Side-chain variants of an antibody Fv against a DUF551 protein

Target, a DUF551 domain-containing protein from Coprococcus: MSNGWIPTTERLPDQREFIESYVQSAYAAEFLVTIEGADKATTLYYSQTGVWFDEQREPYKVVAWMPLPERYKG

Starting Fv: VH: EVQLVESGAEVKKPGSSVKVSCKASGYDFIRDIMHWVRQAPGQGLEWMGGIFPLLGAAYYAQKFQGRVTITADESTSTAYMELSSLRSEDTAVYYCARMEFNTPGHLSVWGQGTTVTVSS VL: QSALTQPASVSGSLGQSVTISCTGTSSDIRYMRRVSWYQQHPGKAPNLMIYEDKRPSGVSNRFSGSKSGNTASLTISGLQAEDEADYYCSSSDVDSPWVFGGGTKLTVL

Predicted starting complex, target first:
């Protein structure tokens, strides 16, 4: 059963995905990620040069990613 | 057949500005990132910043923040780098270089370089 | 201080192999990301030789790249006179997306 995750070894975010997920204050896109060795998914920024990092600007190795879902609109 | 052609050499006085152009051909200019890298005489390579024309966003090395402005003109497929408040240590060759967005982390094609000499 | 350390010079005889190292510090470069190698002949622009462990089209298979920990290596086998040049590594960082090593002058004896 597909869970929507994209392995970084398969492909990285393209230009459209980057622009649609862009966070102006971070100068980076934001995605749901699986960090190497982590038990739980989280979110990270993805820079224009392909570096994954958190709000403290610490870099991480990411093994899979996917677009964030739209916010709840209830 | 990707080519990056830069503007000609410049001699500038301290305190002035210089604007180097980089005309791209052979690829879709707006979909990749153009970076600027300089090299002082006898020195190594130093990244200055870049622009992603499709997003309309420029990115600057902290060292140059406030002195460098990077822009792009989609209609002419040309990127520009302007460095202000020039000093003698800004004497260098200034390169533009293309990074393919989908395979980030390498500068696949370089311009021929623009020599900028700052002297009084 | 350069965030990426390369030896200032390396030499080898025609037909030999040489390896040029590039080491990141833990404070400036975390895990050596997006490593690439550039060759520069005097008076010329740099030319991409290796990105990660891949060669661009048109680059001789005598050039190879590898990485272990925070050290990347460029290996040139079967040295030829035309290999005499300056070689730069680069890596990406969050704050400096392009960090270059100080360069290595390769002399072919």
């Amino acid at each position: 059963m597909s869970n929507g995750w994209i392995p970084t070894t398969e492909r990285l975010p393209d230009q459209r995905e980057f622009i649609e997920s862009y966070v102006q204050s971070a100068y980076a896109a934001e995605f749901l990620v699986t960090i190497e060795g982590a038990d739980k998914a989280t979110t990270l920024y993805y820079s224009q040069t392909g570096v994954w990092f958190d709000e403290q600007r610490e870099p991480y190795k990411v093994v899979a990613w996917m677009p964030l879902p739209e916010r709840y609109k209830g | 057949e990707v080519q990056l052609v830069e503007s000609g050499a410049e001699v500038k006085k301290p305190g002035s500005s210089v604007k180097v152009s980089c005309k791209a051909s052979g690829y879709d200019f707006i979909r990749d990132i153009m970076h600027w890298v300089r090299q002082a005489p006898g020195q190594g390579l130093e990244w200055m910043g870049g622009i992603f024309p499709l997003l309309g966003a420029a990115y600057y090395a902290q060292k140059f923040q406030g002195r460098v402005t990077i822009t792009a003109d989609e209609s002419t497929s040309t990127a520009y780098m302007e460095l202000s408040s020039l000093r003698s240590e800004d004497t260098a060759v200034y390169y533009c270089a293309r990074m393919e967005f989908n395979t980030p982390g390498h500068l696949s094609v370089w311009g021929q370089g623009t020599t900028v000499t700052v002297s009084s | 201080q350069s965030a990426l350390t390369q030896p200032a010079s390396v030499s080898g005889s025609l037909g030999q192999s040489v390896t040029i190292s590039c080491t990141g510090t833990s404070s400036d470069i975390r895990y050596m990301r997006r490593v690439s190698w550039y060759q520069q002949h005097p008076g010329k622009a740099p030319n991409l030789m290796i990105y990660e462990d891949k060669r661009p089209s048109g680059v001789s298979n005598r050039f190879s790249g590898s990485k272990s920990g925070n050290t990347a290596s460029l290996t040139i086998s079967g040295l030829q006179a035309e290999d005499e040049a300056d070689y730069y590594c680069s890596s990406s960082d969050v704050d400096s997306p392009w960090v270059f090593g100080g360069g290595t002058k390769l002399t072919v004896l």

Residues are numbered sequentially along each chain shown. The prefixes H: and L: mark the antibody's heavy and light chains, and target residues have no prefix. All structures and effects on binding were computed, and none was measured.

The site comprised a helix bearing Gln15, Phe18 and Ile19, together with neighboring strands and loops. In the starting design, CDR-H2 lay against the helix and Tyr22, while CDR-H3 reached from the helix to Thr49 and Gly50. H:Ile33 rested on Gln48. The light chain covered the loop from Arg57 to Tyr60, with salt bridges from L:Asp95 to Arg57 and from L:Arg30 to Glu58. This design was the first running best.

Trial 1 put tyrosine in place of H:Phe101, a mutation predicted to be strongly affinity-reducing. In CDR-H3, the phenylalanine had nestled against Asp14, Gln15 and Phe18, whereas the variant could not be placed reliably on the target. Tyrosine adds only a hydroxyl, which may have found neither room nor a hydrogen-bonding partner.

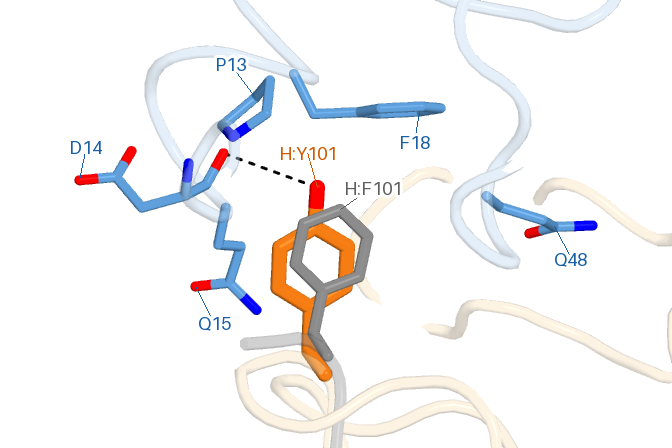
Tyrosine (orange) in place of H:Phe101 (gray), with target residues in blue, including Asp14, Gln15 and Phe18. Throughout, dashed lines are the polar contacts of just the one model drawn; some don't hold up in repeat predictions, and the text doesn't count them.

In trial 2, phenylalanine in place of H:Leu55, in CDR-H2, was predicted to disfavor binding. The leucine had leaned on Tyr22, but with phenylalanine the arrangement of the complex became uncertain. A rigid ring perhaps fitted less well than a branched aliphatic side chain.

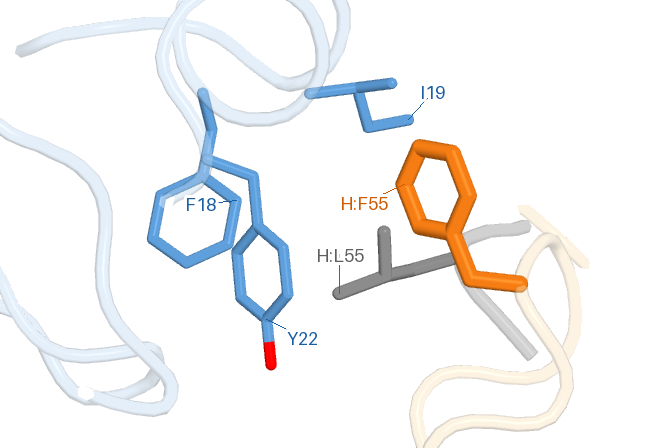
Phenylalanine in place of H:Leu55, overlaid on the earlier design's pose beside Phe18, Ile19 and Tyr22.

With tryptophan in place of H:Leu55 in trial 3, modelled binding was far worse than that of the running best. No dependable fit replaced the leucine's contact with Tyr22, consistent with a space too small for the bulky indole.

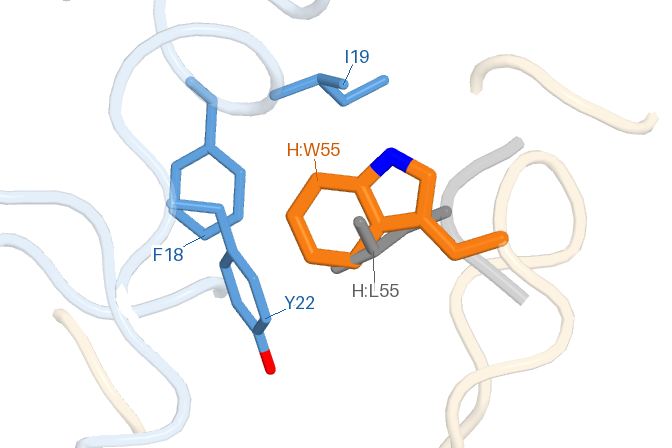
Tryptophan in place of H:Leu55, overlaid on the earlier design's pose beside Phe18, Ile19 and Tyr22.

Following the introduction of tryptophan in place of H:Arg31 in trial 4, predicted binding was essentially unaltered. This CDR-H1 residue had hydrogen-bonded to Gln15 through its backbone, which probably explained its tolerance of a very different side chain. Tryptophan kept the bond and added packing against Gln15, without evident benefit, and was not retained.

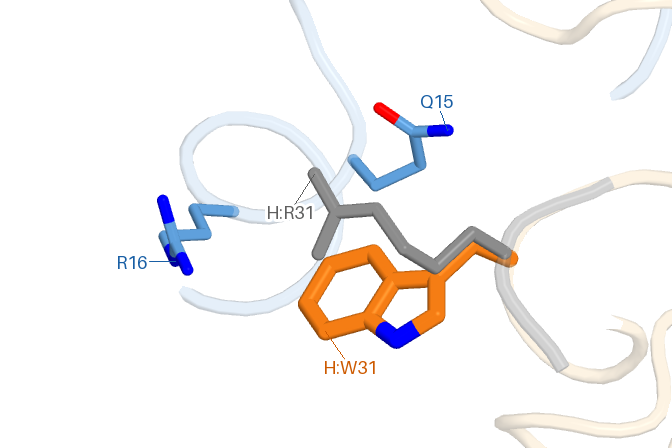
Tryptophan in place of H:Arg31, with Gln15 and Arg16.

The trial 5 variant, with leucine in place of L:Val94, was predicted to engage the target less strongly than the running best. In CDR-L3, the valine had sat among Phe53, Arg57 and Pro59. The variant had no well-defined binding mode, suggesting that even one extra carbon was hard to accommodate.

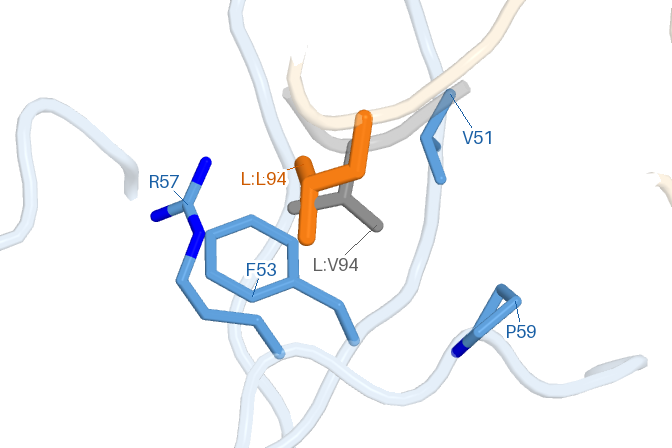
Leucine in place of L:Val94, with Val51, Phe53, Arg57 and Pro59.

Trial 6, isoleucine in place of L:Arg34, was classed by prediction as affinity-reducing. This CDR-L1 arginine had donated a hydrogen bond to the backbone of Gly50. An isoleucine side chain cannot do so, which may be why the variant's position on the target was left in doubt.

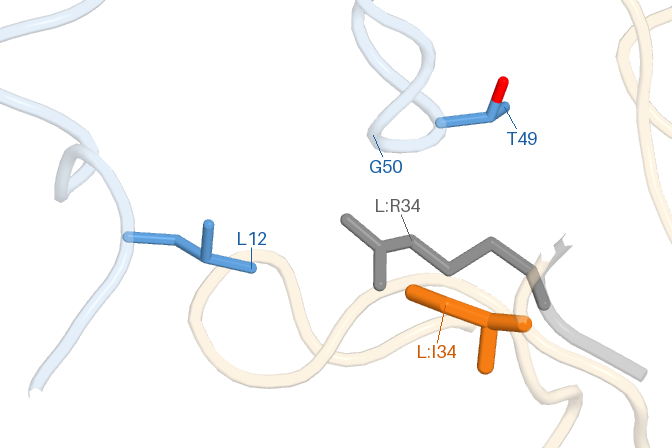
Isoleucine in place of L:Arg34, with Leu12, Thr49 and Gly50.

In trial 7, tyrosine in place of H:Leu55 strongly disfavored computed binding. Where leucine had met Tyr22, tyrosine yielded no convincing complex. All three aromatic replacements thus fell short, pointing to size or shape more than polarity.

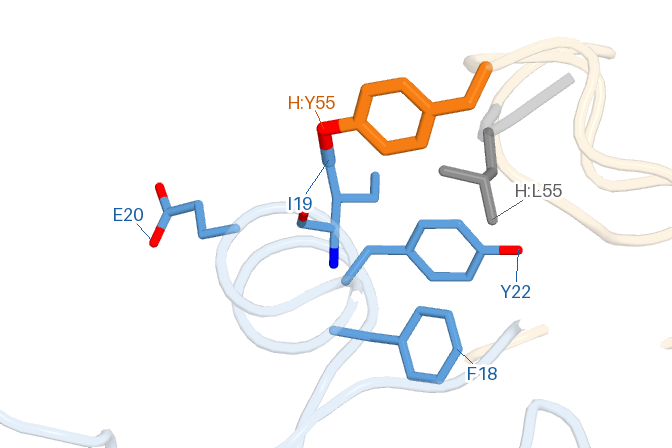
Tyrosine in place of H:Leu55, with Phe18, Ile19, Glu20 and Tyr22.

With isoleucine in place of H:Phe52 in trial 8, predicted binding was worse than that of the running best. The CDR-H2 ring had covered Gln15 and Phe18, and without it the Fv's placement was unreliable. Isoleucine, though hydrophobic, presumably lacked the broad face that suited this part of the helix.

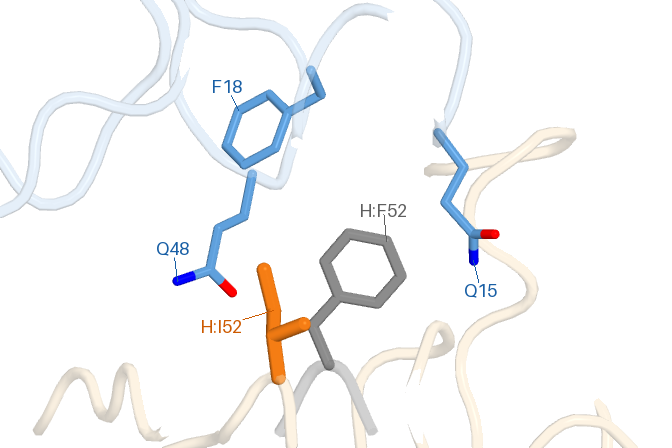
Isoleucine in place of H:Phe52, with Gln15, Phe18 and Gln48.

After trial 9 put leucine in place of H:Tyr59, modelled binding was greatly reduced. The tyrosine, in CDR-H2, had made no consistent contact with the target, yet the variant gave no trustworthy complex. The contacts did not explain this loss.

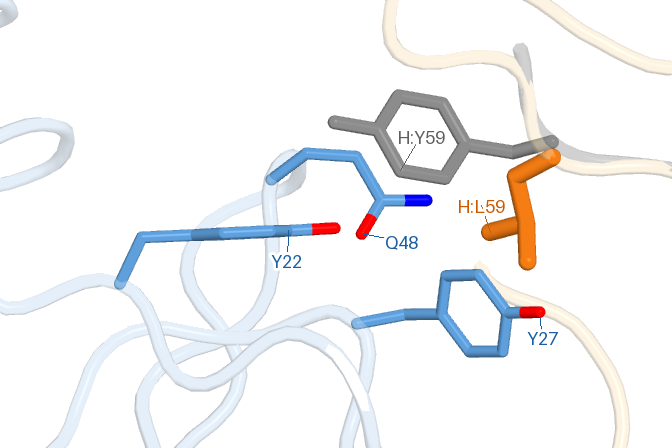
Leucine in place of H:Tyr59, overlaid on the earlier design's pose beside Tyr22, Tyr27 and Gln48.

The trial 10 variant, with tryptophan in place of H:Asn102, was expected to engage the target far less strongly than the running best. The CDR-H3 asparagine had only grazed Pro13, Asp14 and Gln15, and the variant's contacts could not be assigned with confidence. A large ring may have crowded the target or distorted the antibody loop.

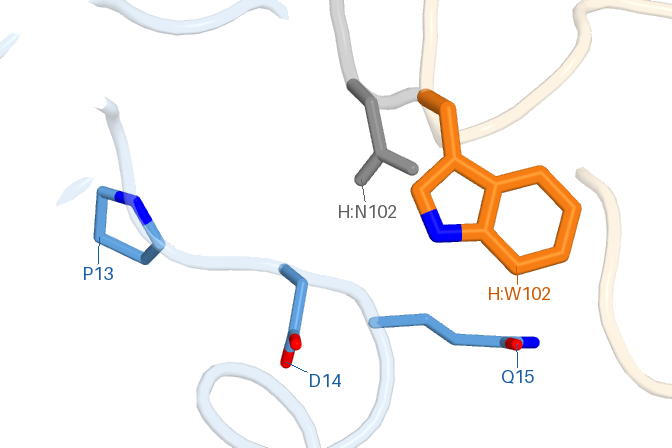
Tryptophan in place of H:Asn102, with Pro13, Asp14 and Gln15.

Trial 11 put phenylalanine in place of H:Tyr59 and was predicted to be affinity-neutral. Unlike the tyrosine, the new ring settled against Gln48, but the added contact brought no clear advantage, and the mutation was not kept.

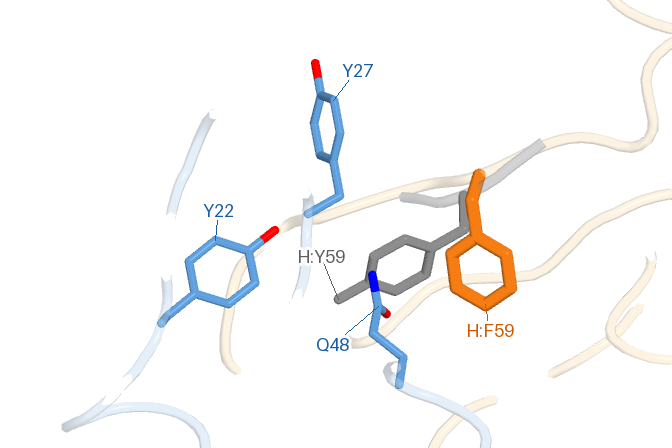
Phenylalanine in place of H:Tyr59, with Tyr22, Tyr27 and Gln48.

In trial 12, phenylalanine in place of L:Val94 heavily disfavored predicted binding. The valine's packing with Phe53, Arg57 and Pro59 gave way to an ill-defined complex. The loss exceeded that with leucine, as would be expected if space here was limited.

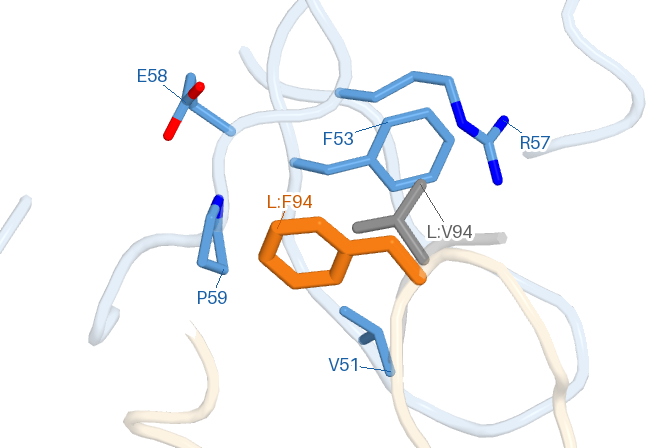
Phenylalanine in place of L:Val94, with Val51, Phe53, Arg57, Glu58 and Pro59.

With threonine in place of H:Tyr59 in trial 13, computed binding was on par with that of the running best. Like tyrosine, threonine made no persistent target contact, although H:Phe52 gained packing against Ile19. Position 59 of the heavy chain apparently did not need a ring, so loss of aromaticity alone could not account for the leucine result. The starting design remained the running best.

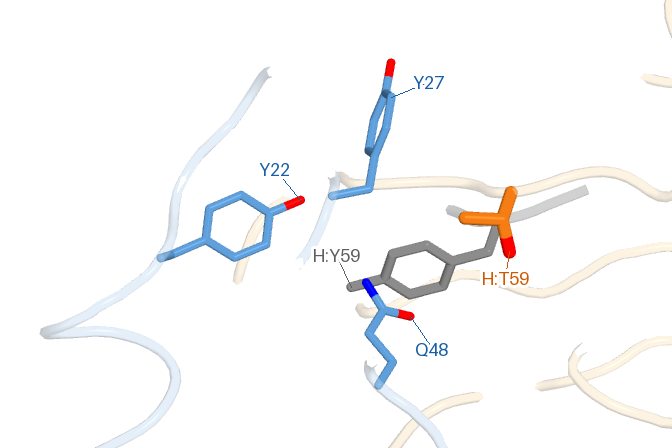
Threonine in place of H:Tyr59, with Tyr22, Tyr27 and Gln48.

Following the introduction of phenylalanine in place of L:Arg33 in trial 14, predicted binding was greatly enhanced. The CDR-L1 arginine had lain against Tyr60 and hydrogen-bonded to its backbone. Phenylalanine gave up that bond but packed along Pro59, Tyr60 and Lys61. Aromatic rings pair well with proline and cost less to remove from water than a charged group, which plausibly outweighed the lost bond. This variant became the running best.

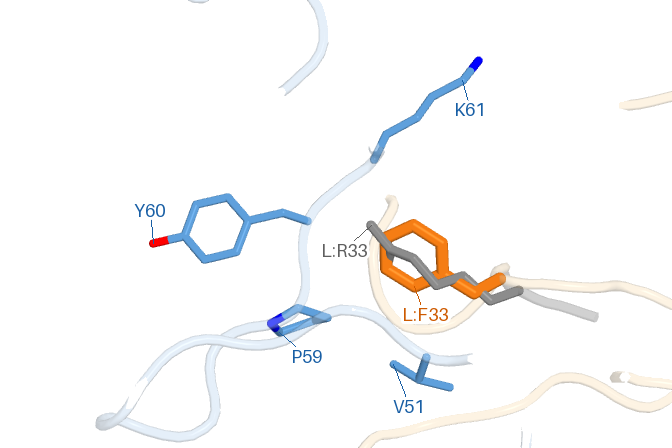
Phenylalanine in place of L:Arg33, with Val51, Pro59, Tyr60 and Lys61.

The trial 15 variant, adding glycine in place of L:Pro97, was predicted to engage the target more strongly than the running best. The CDR-L3 proline had pressed against Thr49, which glycine only brushed, but neighboring L:Ser96 gained a hydrogen bond to the backbone of Gln48. Releasing proline's constraint on the backbone may have let the loop reach this partner. The mutation was carried forward with L:Phe33.

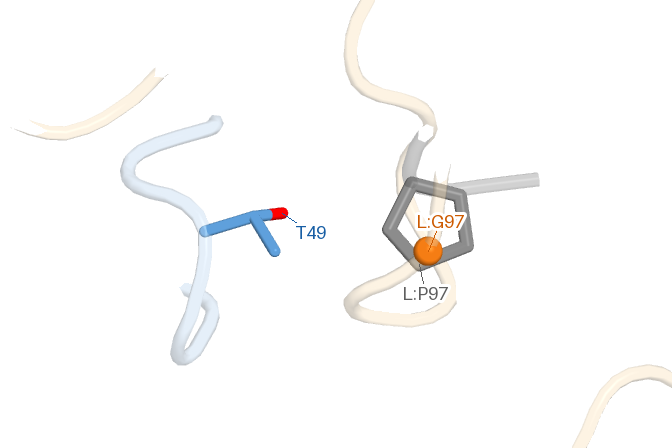
Glycine in place of L:Pro97, with Thr49.

Trial 16 added asparagine in place of H:Ile33 and was classed by prediction as affinity-enhancing. In CDR-H1, nonpolar packing against Gln48 became a hydrogen bond, probably a better match for the glutamine's amide. Elsewhere, L:Ser92 gained a hydrogen bond to the backbone of Thr49, L:Ser96 packed against Gln48, and H:Phe52 reached Ile19, so the benefit may have been spread across the interface. The mutation was retained.

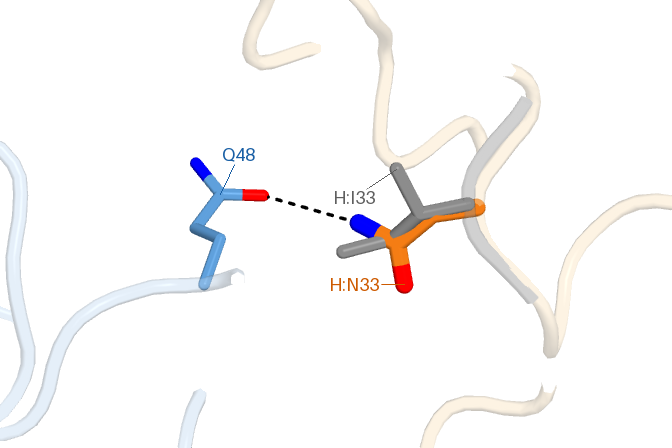
Asparagine in place of H:Ile33, with Gln48.

The best design overall combined L:Phe33, L:Gly97 and H:Asn33, and its predicted binding ranked far above that of the start, with a confidently modelled interface.

Final Fv: VH: EVQLVESGAEVKKPGSSVKVSCKASGYDFIRDNMHWVRQAPGQGLEWMGGIFPLLGAAYYAQKFQGRVTITADESTSTAYMELSSLRSEDTAVYYCARMEFNTPGHLSVWGQGTTVTVSS VL: QSALTQPASVSGSLGQSVTISCTGTSSDIRYMFRVSWYQQHPGKAPNLMIYEDKRPSGVSNRFSGSKSGNTASLTISGLQAEDEADYYCSSSDVDSGWVFGGGTKLTVL

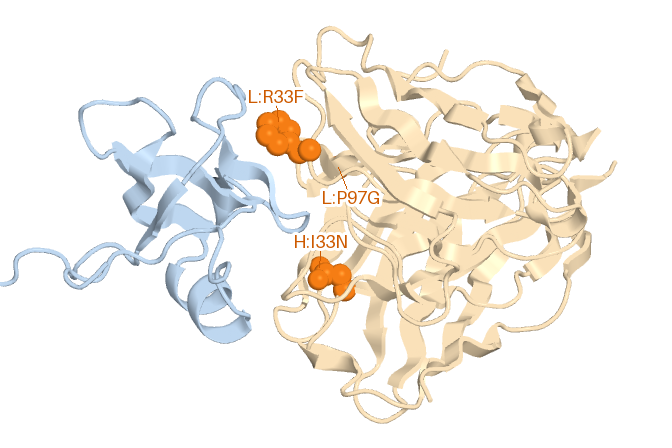
The whole final complex, with the target pale blue, the Fv pale orange and the side chains that differ from the start as orange spheres.

Against this target, the predictions favored well-fitted hydrophobic side chains on and around the helix: phenylalanines at H:52 and H:101 against Gln15 and Phe18, and leucine at H:55 against Ile19 and Tyr22. Around Pro59 they favored an aromatic ring at L:33 and a compact valine at L:94, alongside the untested salt bridges to Arg57 and Glu58. From Gln48 to Gly50 they favored hydrogen bonding, supplied by H:Asn33, L:Arg34, L:Ser92 and L:Ser96, with a flexible glycine at L:97 whose backbone also bonded to Thr49 in the final model.

The predictions argued against aromatic rings at H:55, larger side chains at L:94, tyrosine at H:101, tryptophan at H:102, isoleucine at H:52 or L:34, and leucine at H:59. Extra packing at H:31 or H:59 brought no clear gain. On the whole, they favored matching each patch of the target in shape and polarity over simply adding bulk.